# Fitting a nanobody to ferrous iron transport protein A

A phenylalanine sits on a short helix near the N-terminus of our target, ferrous iron transport protein A from Fusobacterium. What should a nanobody place around it? Nothing here is measured in a lab: the structures and outcomes are all computed.

Target: MVIPLAFAEENKILKIIEITDKCKNKKALLEKGFCSGKEIILKNSSCGNFIVDINGCQYILGFSYAKNILVE

Starting nanobody: QVQLQESGGGLVQAGGSLRLSCTYSGQVLRIEDGGWFRQAPGKERETVATILDVGGRIQYADAVKGRFTISRDNAKDTVYLEMNSLKPEDTAVYYCASLPRLRNGGWSLNWGQGTQVTVSS

Predicted starting complex, target first:
Amino acid sequence: MVIPLAFAEENKILKIIEITDKCKNKKALLEKGFCSGKEIILKNSSCGNFIVDINGCQYILGFSYAKNILVE
Amino acid sequence: QVQLQESGGGLVQAGGSLRLSCTYSGQVLRIEDGGWFRQAPGKERETVATILDVGGRIQYADAVKGRFTISRDNAKDTVYLEMNSLKPEDTAVYYCASLPRLRNGGWSLNWGQGTQVTVSS
Repeated sequence: MVIPLAFAEENKILKIIEITDKCKNKKALLEKGFCSGKEIILKNSSCGNFIVDINGCQYILGFSYAKNILVE
Repeated sequence: QVQLQESGGGLVQAGGSLRLSCTYSGQVLRIEDGGWFRQAPGKERETVATILDVGGRIQYADAVKGRFTISRDNAKDTVYLEMNSLKPEDTAVYYCASLPRLRNGGWSLNWGQGTQVTVSS
């Protein structure tokens, strides 16, 4: 079942399935390694800030990114 | 400030039907993404159904396909889950989540408190 990262449970290993075409700056995410098949963990979400872990690196994503990164 | 109210749960016999509602109040322009999730005692939360803004992409868990229908009604700022042909294994606390578009141009993430659905055999 594919869901937006914004709906994901914290501290679960998820797989990126798709970054939608509505995602602004999609190219920048791809350059940072946010690509299909990659594992991602939602570490924390609070007040529109989504802290994620990819390959041991942490990033802070806003709603626009968290809505448009689809995971399972 | 955006608030979310879940309703529609309850006790029903197997084979019965329920409609869950997830209604938003506040500065909502429209609901873009929505989802229904459930958690039975002693089990992990699972995704039941999602409806996404891109052309109404709709997905269902295999266990509920053909029995459940997710929908949204932006005139009422509401996401629905219509549950038909209910089975005892559908017994769980059901949660809604959504990403409404706000009038100020942003989004908000809202989760319901959960509504109990109990299906007796």

Numbering runs sequentially along each chain, without an antibody scheme. The phenylalanine is target F7, and the starting binder surrounds it with D33, F37, A97, L109 and W111. Each round mutates the parent sequence, the best design so far.

## Round 1: R57E and L109Q

Does the R57E/L109Q variant retain, exceed or fall short of the parent's predicted binding?

Result: It falls far short.

In the parent, CDR2's R57 forms a salt bridge with target E18, and CDR3's L109 lies against target F7, F50 and F63. The variant has no reliable pose. Glutamate could repel E18, and glutamine brings a polar amide among aromatic rings, so either may be responsible.

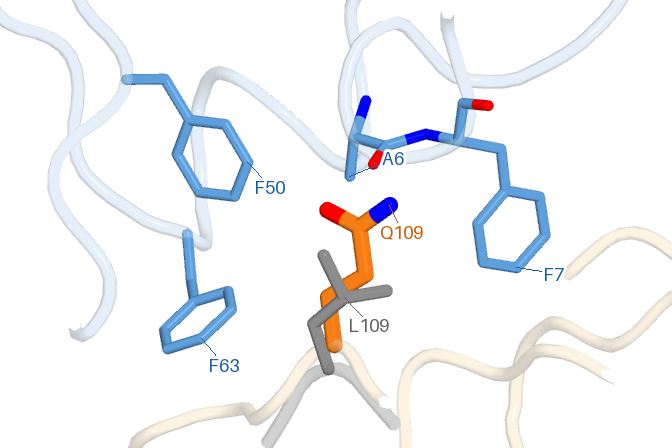
L109Q overlaid on the parent's pose by target F7, F50 and F63, with the old side chain gray, the new one orange and target residues blue. The close-ups each come from a single predicted structure, whose polar contacts are dashed; the text goes by what most predictions agree on, which may be fewer bonds.

## Round 2: G34S, V54D and W107Y

Are G34S, V54D and W107Y expected to increase affinity?

Result: No; little change is expected, and the parent stays.

Position 34 in CDR1 only grazes target F7, before and after. CDR2's position 54 gives up its contact with target K22. In CDR3, tyrosine keeps tryptophan's packing on target F63 and K67 but misses S64. The lost contacts appear peripheral.

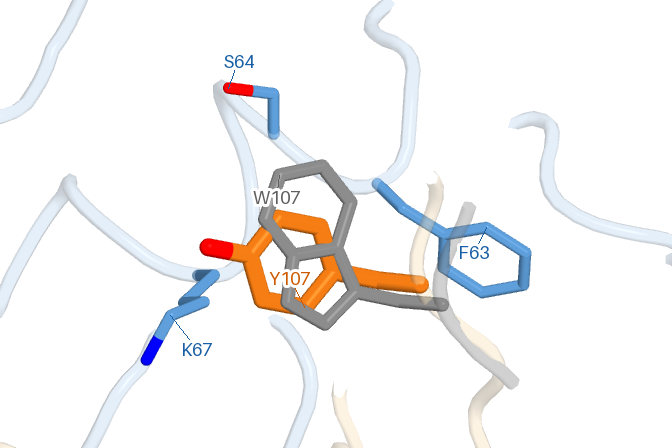
W107Y beside target F63, S64 and K67.

## Round 3: L52R and S98R

Do L52R and S98R improve predicted binding?

Result: No, they make it much worse.

The parent's L52, in CDR2, rests on target P4 and L70, while CDR3's S98 hardly reaches target F7. With two long, charged arginines near these nonpolar surfaces, no dependable pose emerges. We cannot tell which does the damage.

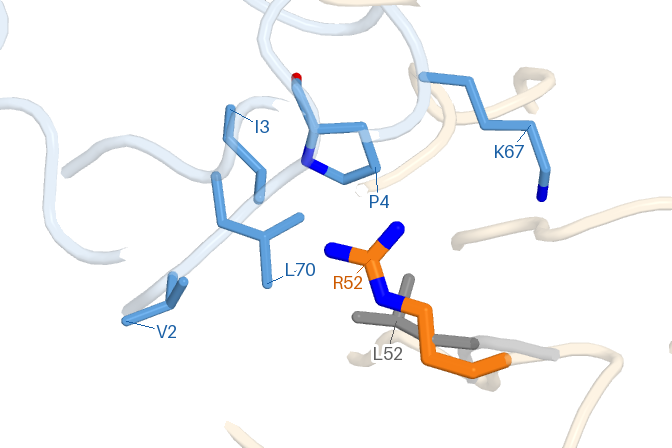
L52R overlaid on the parent's pose near target P4 and L70.

## Round 4: T50V

Does T50V leave predicted affinity intact?

Result: It actually increases it, and the variant becomes the parent.

Binder T50, in CDR2, only brushes target M1, V2 and I3. Valine has nearly the same shape, with a methyl replacing the hydroxyl, and it packs against I3. This mutation comes alone, so it earns the credit, probably for better matching a greasy surface.

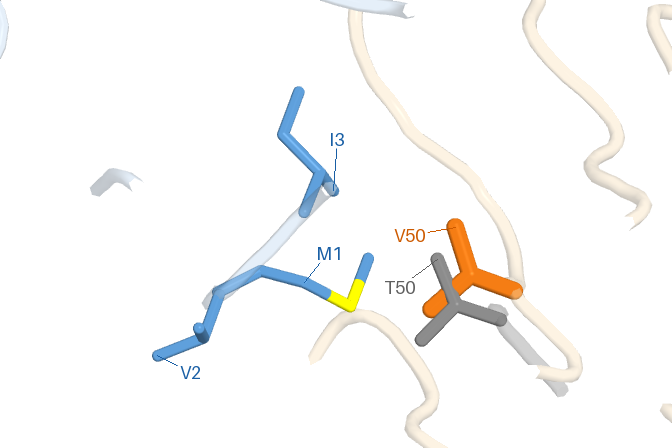
T50V beside target M1, V2 and I3.

## Round 5: P100L and W107Y

Are P100L and W107Y predicted to compromise recognition of the target?

Result: No, modelled recognition improves, and both carry forward.

Neither residue at CDR3 position 100 holds a steady contact, and Y107 covers target F63 and K67 as tryptophan does. Elsewhere, binder E32 gains packing on target K67 and binder T47 on target I3, while binder L99 leaves target F7. Removing proline may let the loop settle differently, but the contacts give no clear explanation.

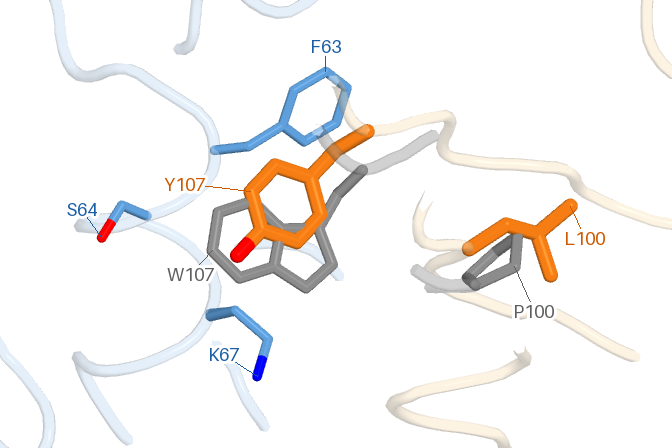
W107Y and P100L, with target F63, S64 and K67.

## Round 6: V50T, R57T and L99M

Would the V50T/R57T/L99M variant be preferred for engaging the target?

Result: No, the parent is predicted to bind better and stays.

In this parent, V50 only skims the target's N-terminus; threonine contacts M1. CDR3's M99 adds target P4, A6 and F7 to leucine's F63 and K67. However, T57 loses the salt bridge to target E18, and binder Q59 leaves target M1. Losing that bridge and undoing T50V plausibly outweigh the extra packing.

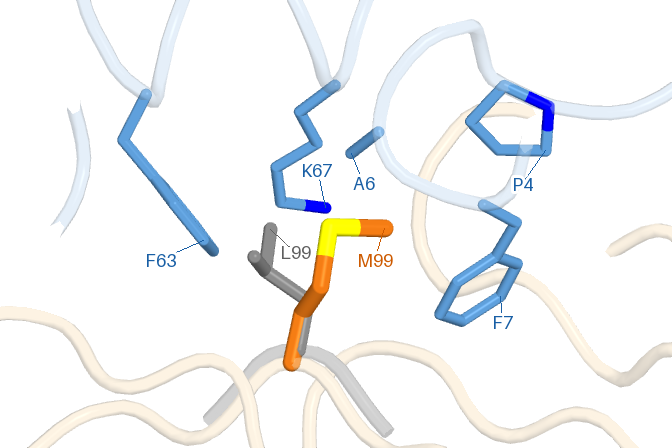
L99M among target P4, A6, F7, F63 and K67.

## Round 7: D33R and D53S

With D33R and D53S, does predicted binding match, exceed or fall short of the parent's?

Result: It falls short by a wide margin.

The parent's D33, in CDR1, touches target F7 and pairs with target K67, which CDR2's D53 just approaches. The variant cannot be placed with confidence. Removing two acids and adding an arginine near that lysine probably turns attraction into repulsion.

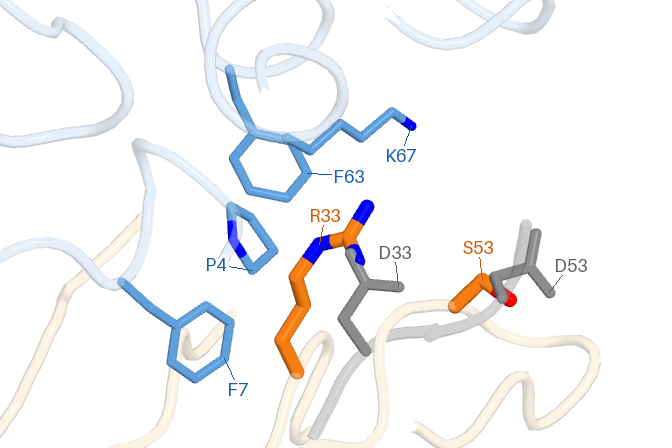
D33R and D53S, with target P4, F7, F63 and K67.

## Round 8: L109K

Is L109K expected to increase affinity?

Result: No; a large decrease is expected.

Leucine packs on target F7, F50 and F63. Lysine abandons all three for target A6, packing there and hydrogen bonding to its backbone. Binder A97 also loses target F7. This lone mutation suggests that a hydrogen bond is poor compensation for nonpolar contact with the aromatic cluster.

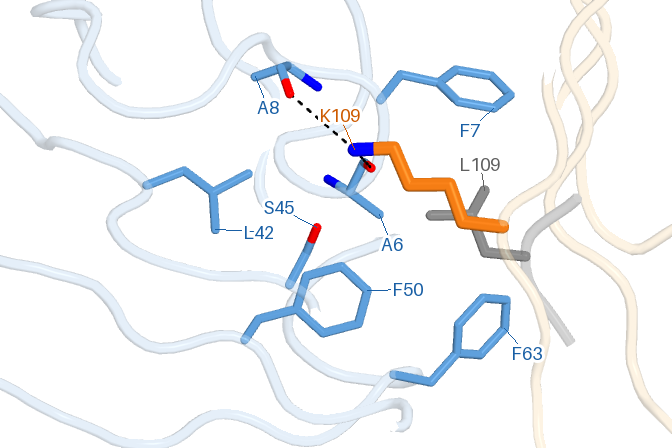
L109K near target A6, F7, F50 and F63.

## Round 9: Y107F

Does Y107F improve predicted binding?

Result: No, it is roughly neutral, so tyrosine stays.

Both rings lie against target F63 and K67. Only the hydroxyl is removed, and it seems to contribute little.

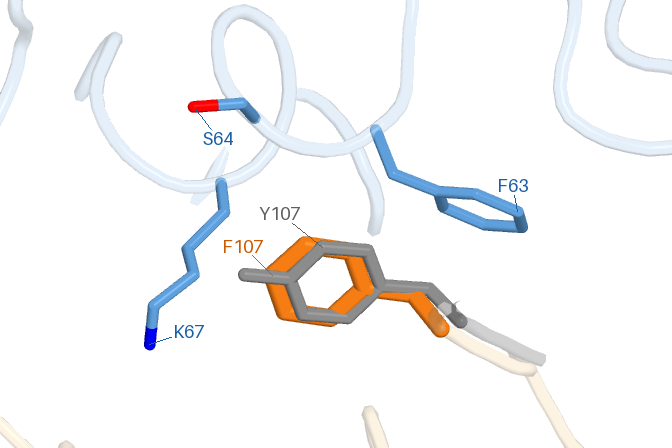
Y107F beside target F63, S64 and K67.

## Round 10: G34I and Y107E

Do G34I and Y107E leave predicted affinity intact?

Result: Yes, it is about the same, and the parent stays.

Like glycine, I34 scarcely touches target F7. E107 still packs on target F63 and now forms a salt bridge with target K67, while binder D33 loses its own. The lysine seems to trade partners, and position 107 can evidently do without a ring here.

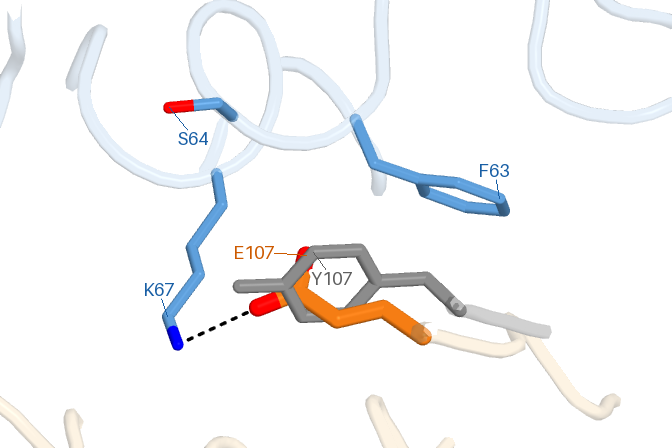
Y107E beside target F63, S64 and K67.

## Round 11: V50L and L99G

Are V50L and L99G predicted to compromise recognition?

Result: Yes, modelled recognition is severely compromised.

The parent's V50 sits at the edge of target M1, V2 and I3, and its L99 packs on target F63 and K67. The variant yields no trustworthy pose. Glycine removes that packing and may loosen CDR3, while leucine may crowd position 50; the two effects cannot be separated.

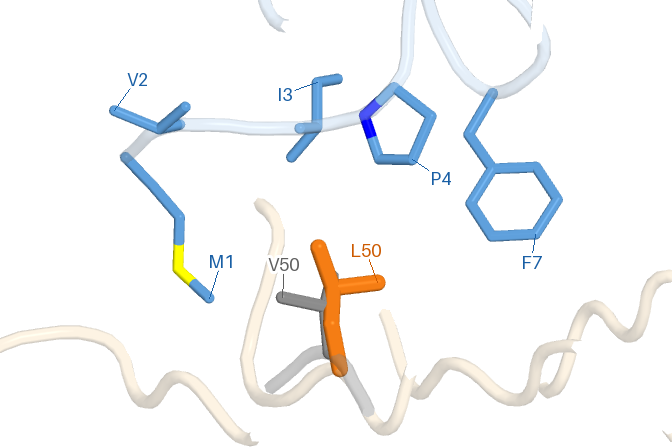
V50L overlaid on the parent's pose near target M1, V2, I3, P4 and F7.

## Round 12: D33Y, G34A and S98L

Would the D33Y/G34A/S98L variant be preferred over the parent?

Result: No, the parent is expected to bind better.

Y33 trades the salt bridge for packing on target P4, F7 and K67 and a hydrogen bond to K67's backbone. Positions 34 and 98 remain marginal to target F7. Meanwhile, binder E32, L52 and V54 lose packing on target K67, P4 and T20, respectively. The added bulk may displace these neighbours.

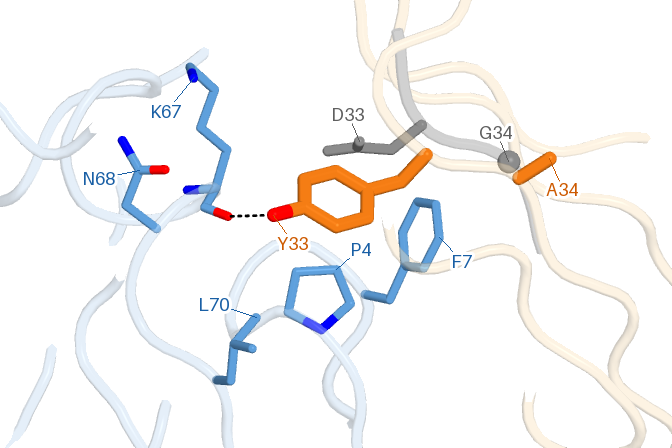
D33Y and G34A, with target P4, F7 and K67.

## Round 13: G35I and S98T

Do G35I and S98T preserve, raise or lower predicted binding?

Result: They roughly preserve it, and neither is kept.

In CDR1, I35 reaches target I3 and F7, where glycine barely makes contact. T98, like serine, only grazes F7. But framework F37 loses target F7, and binder D33 loses its bridge to target K67. Gains and losses appear to cancel.

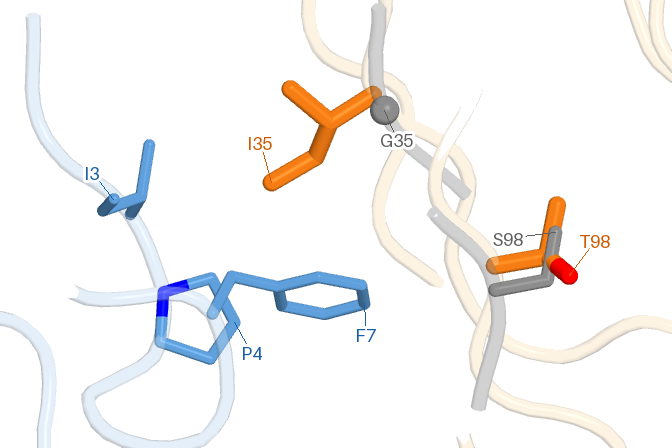
G35I and S98T, with target I3, P4 and F7.

## Round 14: Y107N and L109A

Are Y107N and L109A expected to increase affinity?

Result: No; a decrease is expected.

Both smaller side chains keep only target F63: position 107 loses target K67, and position 109 loses target F7 and F50. Binder L99 spreads onto target P4, A6 and F7, apparently without making up the difference. Round 8 makes the missing leucine a likely contributor.

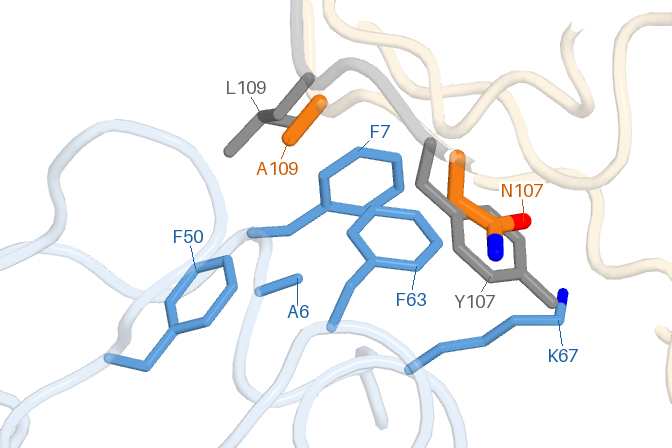
L109A and Y107N, with target F7, F50, F63 and K67.

## Round 15: D33Q, V54E and Y107W

Do D33Q, V54E and Y107W improve predicted binding?

Result: Yes, and all three carry forward.

Q33 exchanges the salt bridge for packing on target P4, F7 and K67 and a hydrogen bond to K67's backbone. E54 loses valine's contacts with target T20 and K22, while W107 keeps target F63 and K67. Binder V50 gains target F7, and binder L52 gains target V2 and I3.

Y33 makes the same contacts as Q33 in round 12, with the opposite outcome. Slimmer glutamine may leave its neighbours more room, but no mutation here is tested alone.

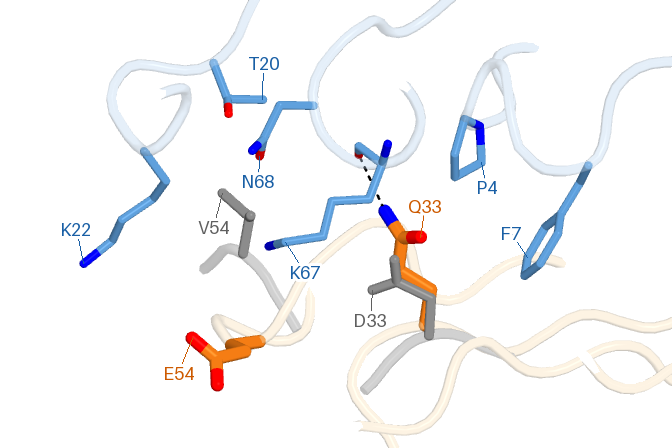
D33Q and V54E, with target P4, F7, T20, K22 and K67.

## Round 16: Q33Y, G34M and Q59Y

Do Q33Y, G34M and Q59Y leave predicted affinity intact?

Result: No, it drops sharply, and the parent stays.

The pose shifts. Position 33 leaves target F7 and K67 for I3, P4, L70 and the backbone of V2. M34 loses glycine's faint contact with F7. CDR2's position 59 keeps target V2 but swaps M1 for I17. Binder V50 and L52 surrender their recent gains. Together, three larger side chains probably overfill the interface.

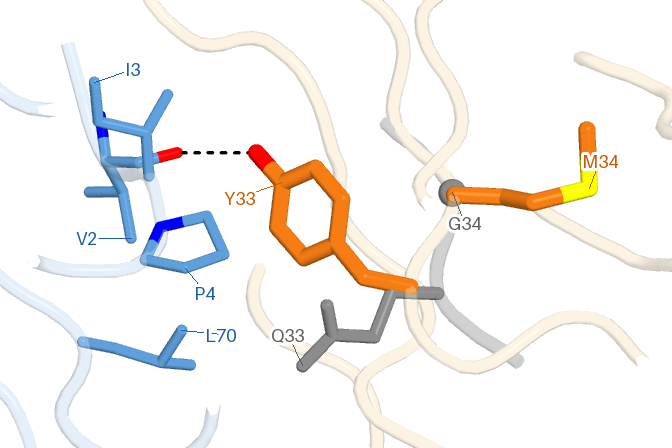
Q33Y and G34M near target V2, I3, P4 and L70, with the old binder overlaid on the new pose.

## What does this target want?

The best design comes from round 15. It carries D33Q, T50V, V54E and P100L, has a confidently modelled interface, and is predicted to bind far better than the start.

Final nanobody: QVQLQESGGGLVQAGGSLRLSCTYSGQVLRIEQGGWFRQAPGKERETVAVILDEGGRIQYADAVKGRFTISRDNAKDTVYLEMNSLKPEDTAVYYCASLLRLRNGGWSLNWGQGTQVTVSS

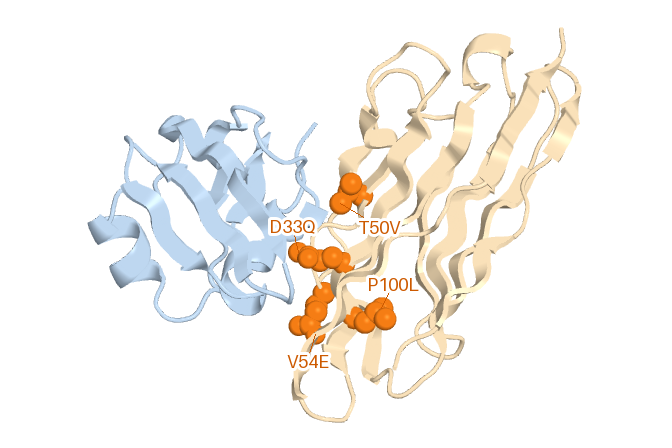
The final complex, with the target pale blue, the binder pale orange and side chains that differ from the start as orange spheres.

The predictions favor a largely nonpolar cradle for target F7, built from binder F37, V50, A97, L109 and W111. They prefer leucine to lysine at 109, and valine to threonine at 50. Binder L99 and W107 cover target F63 and K67, although 107 also tolerates tyrosine, phenylalanine or glutamate. Binder T47, L52 and Q59 line the target's N-terminus.

Around this core, the favored design places glutamine at 33, against the backbone of target K67. It keeps salt bridges from binder E32, E44, R45 and R57 to target K67, K12, E9 and E18, respectively.

The predictions discourage polar or very small residues at 109, glycine at 99, arginine at 33, 52 or 98, tyrosine at 33, and loss of R57. Apart from L109K, these warnings come from combined mutations and remain tentative.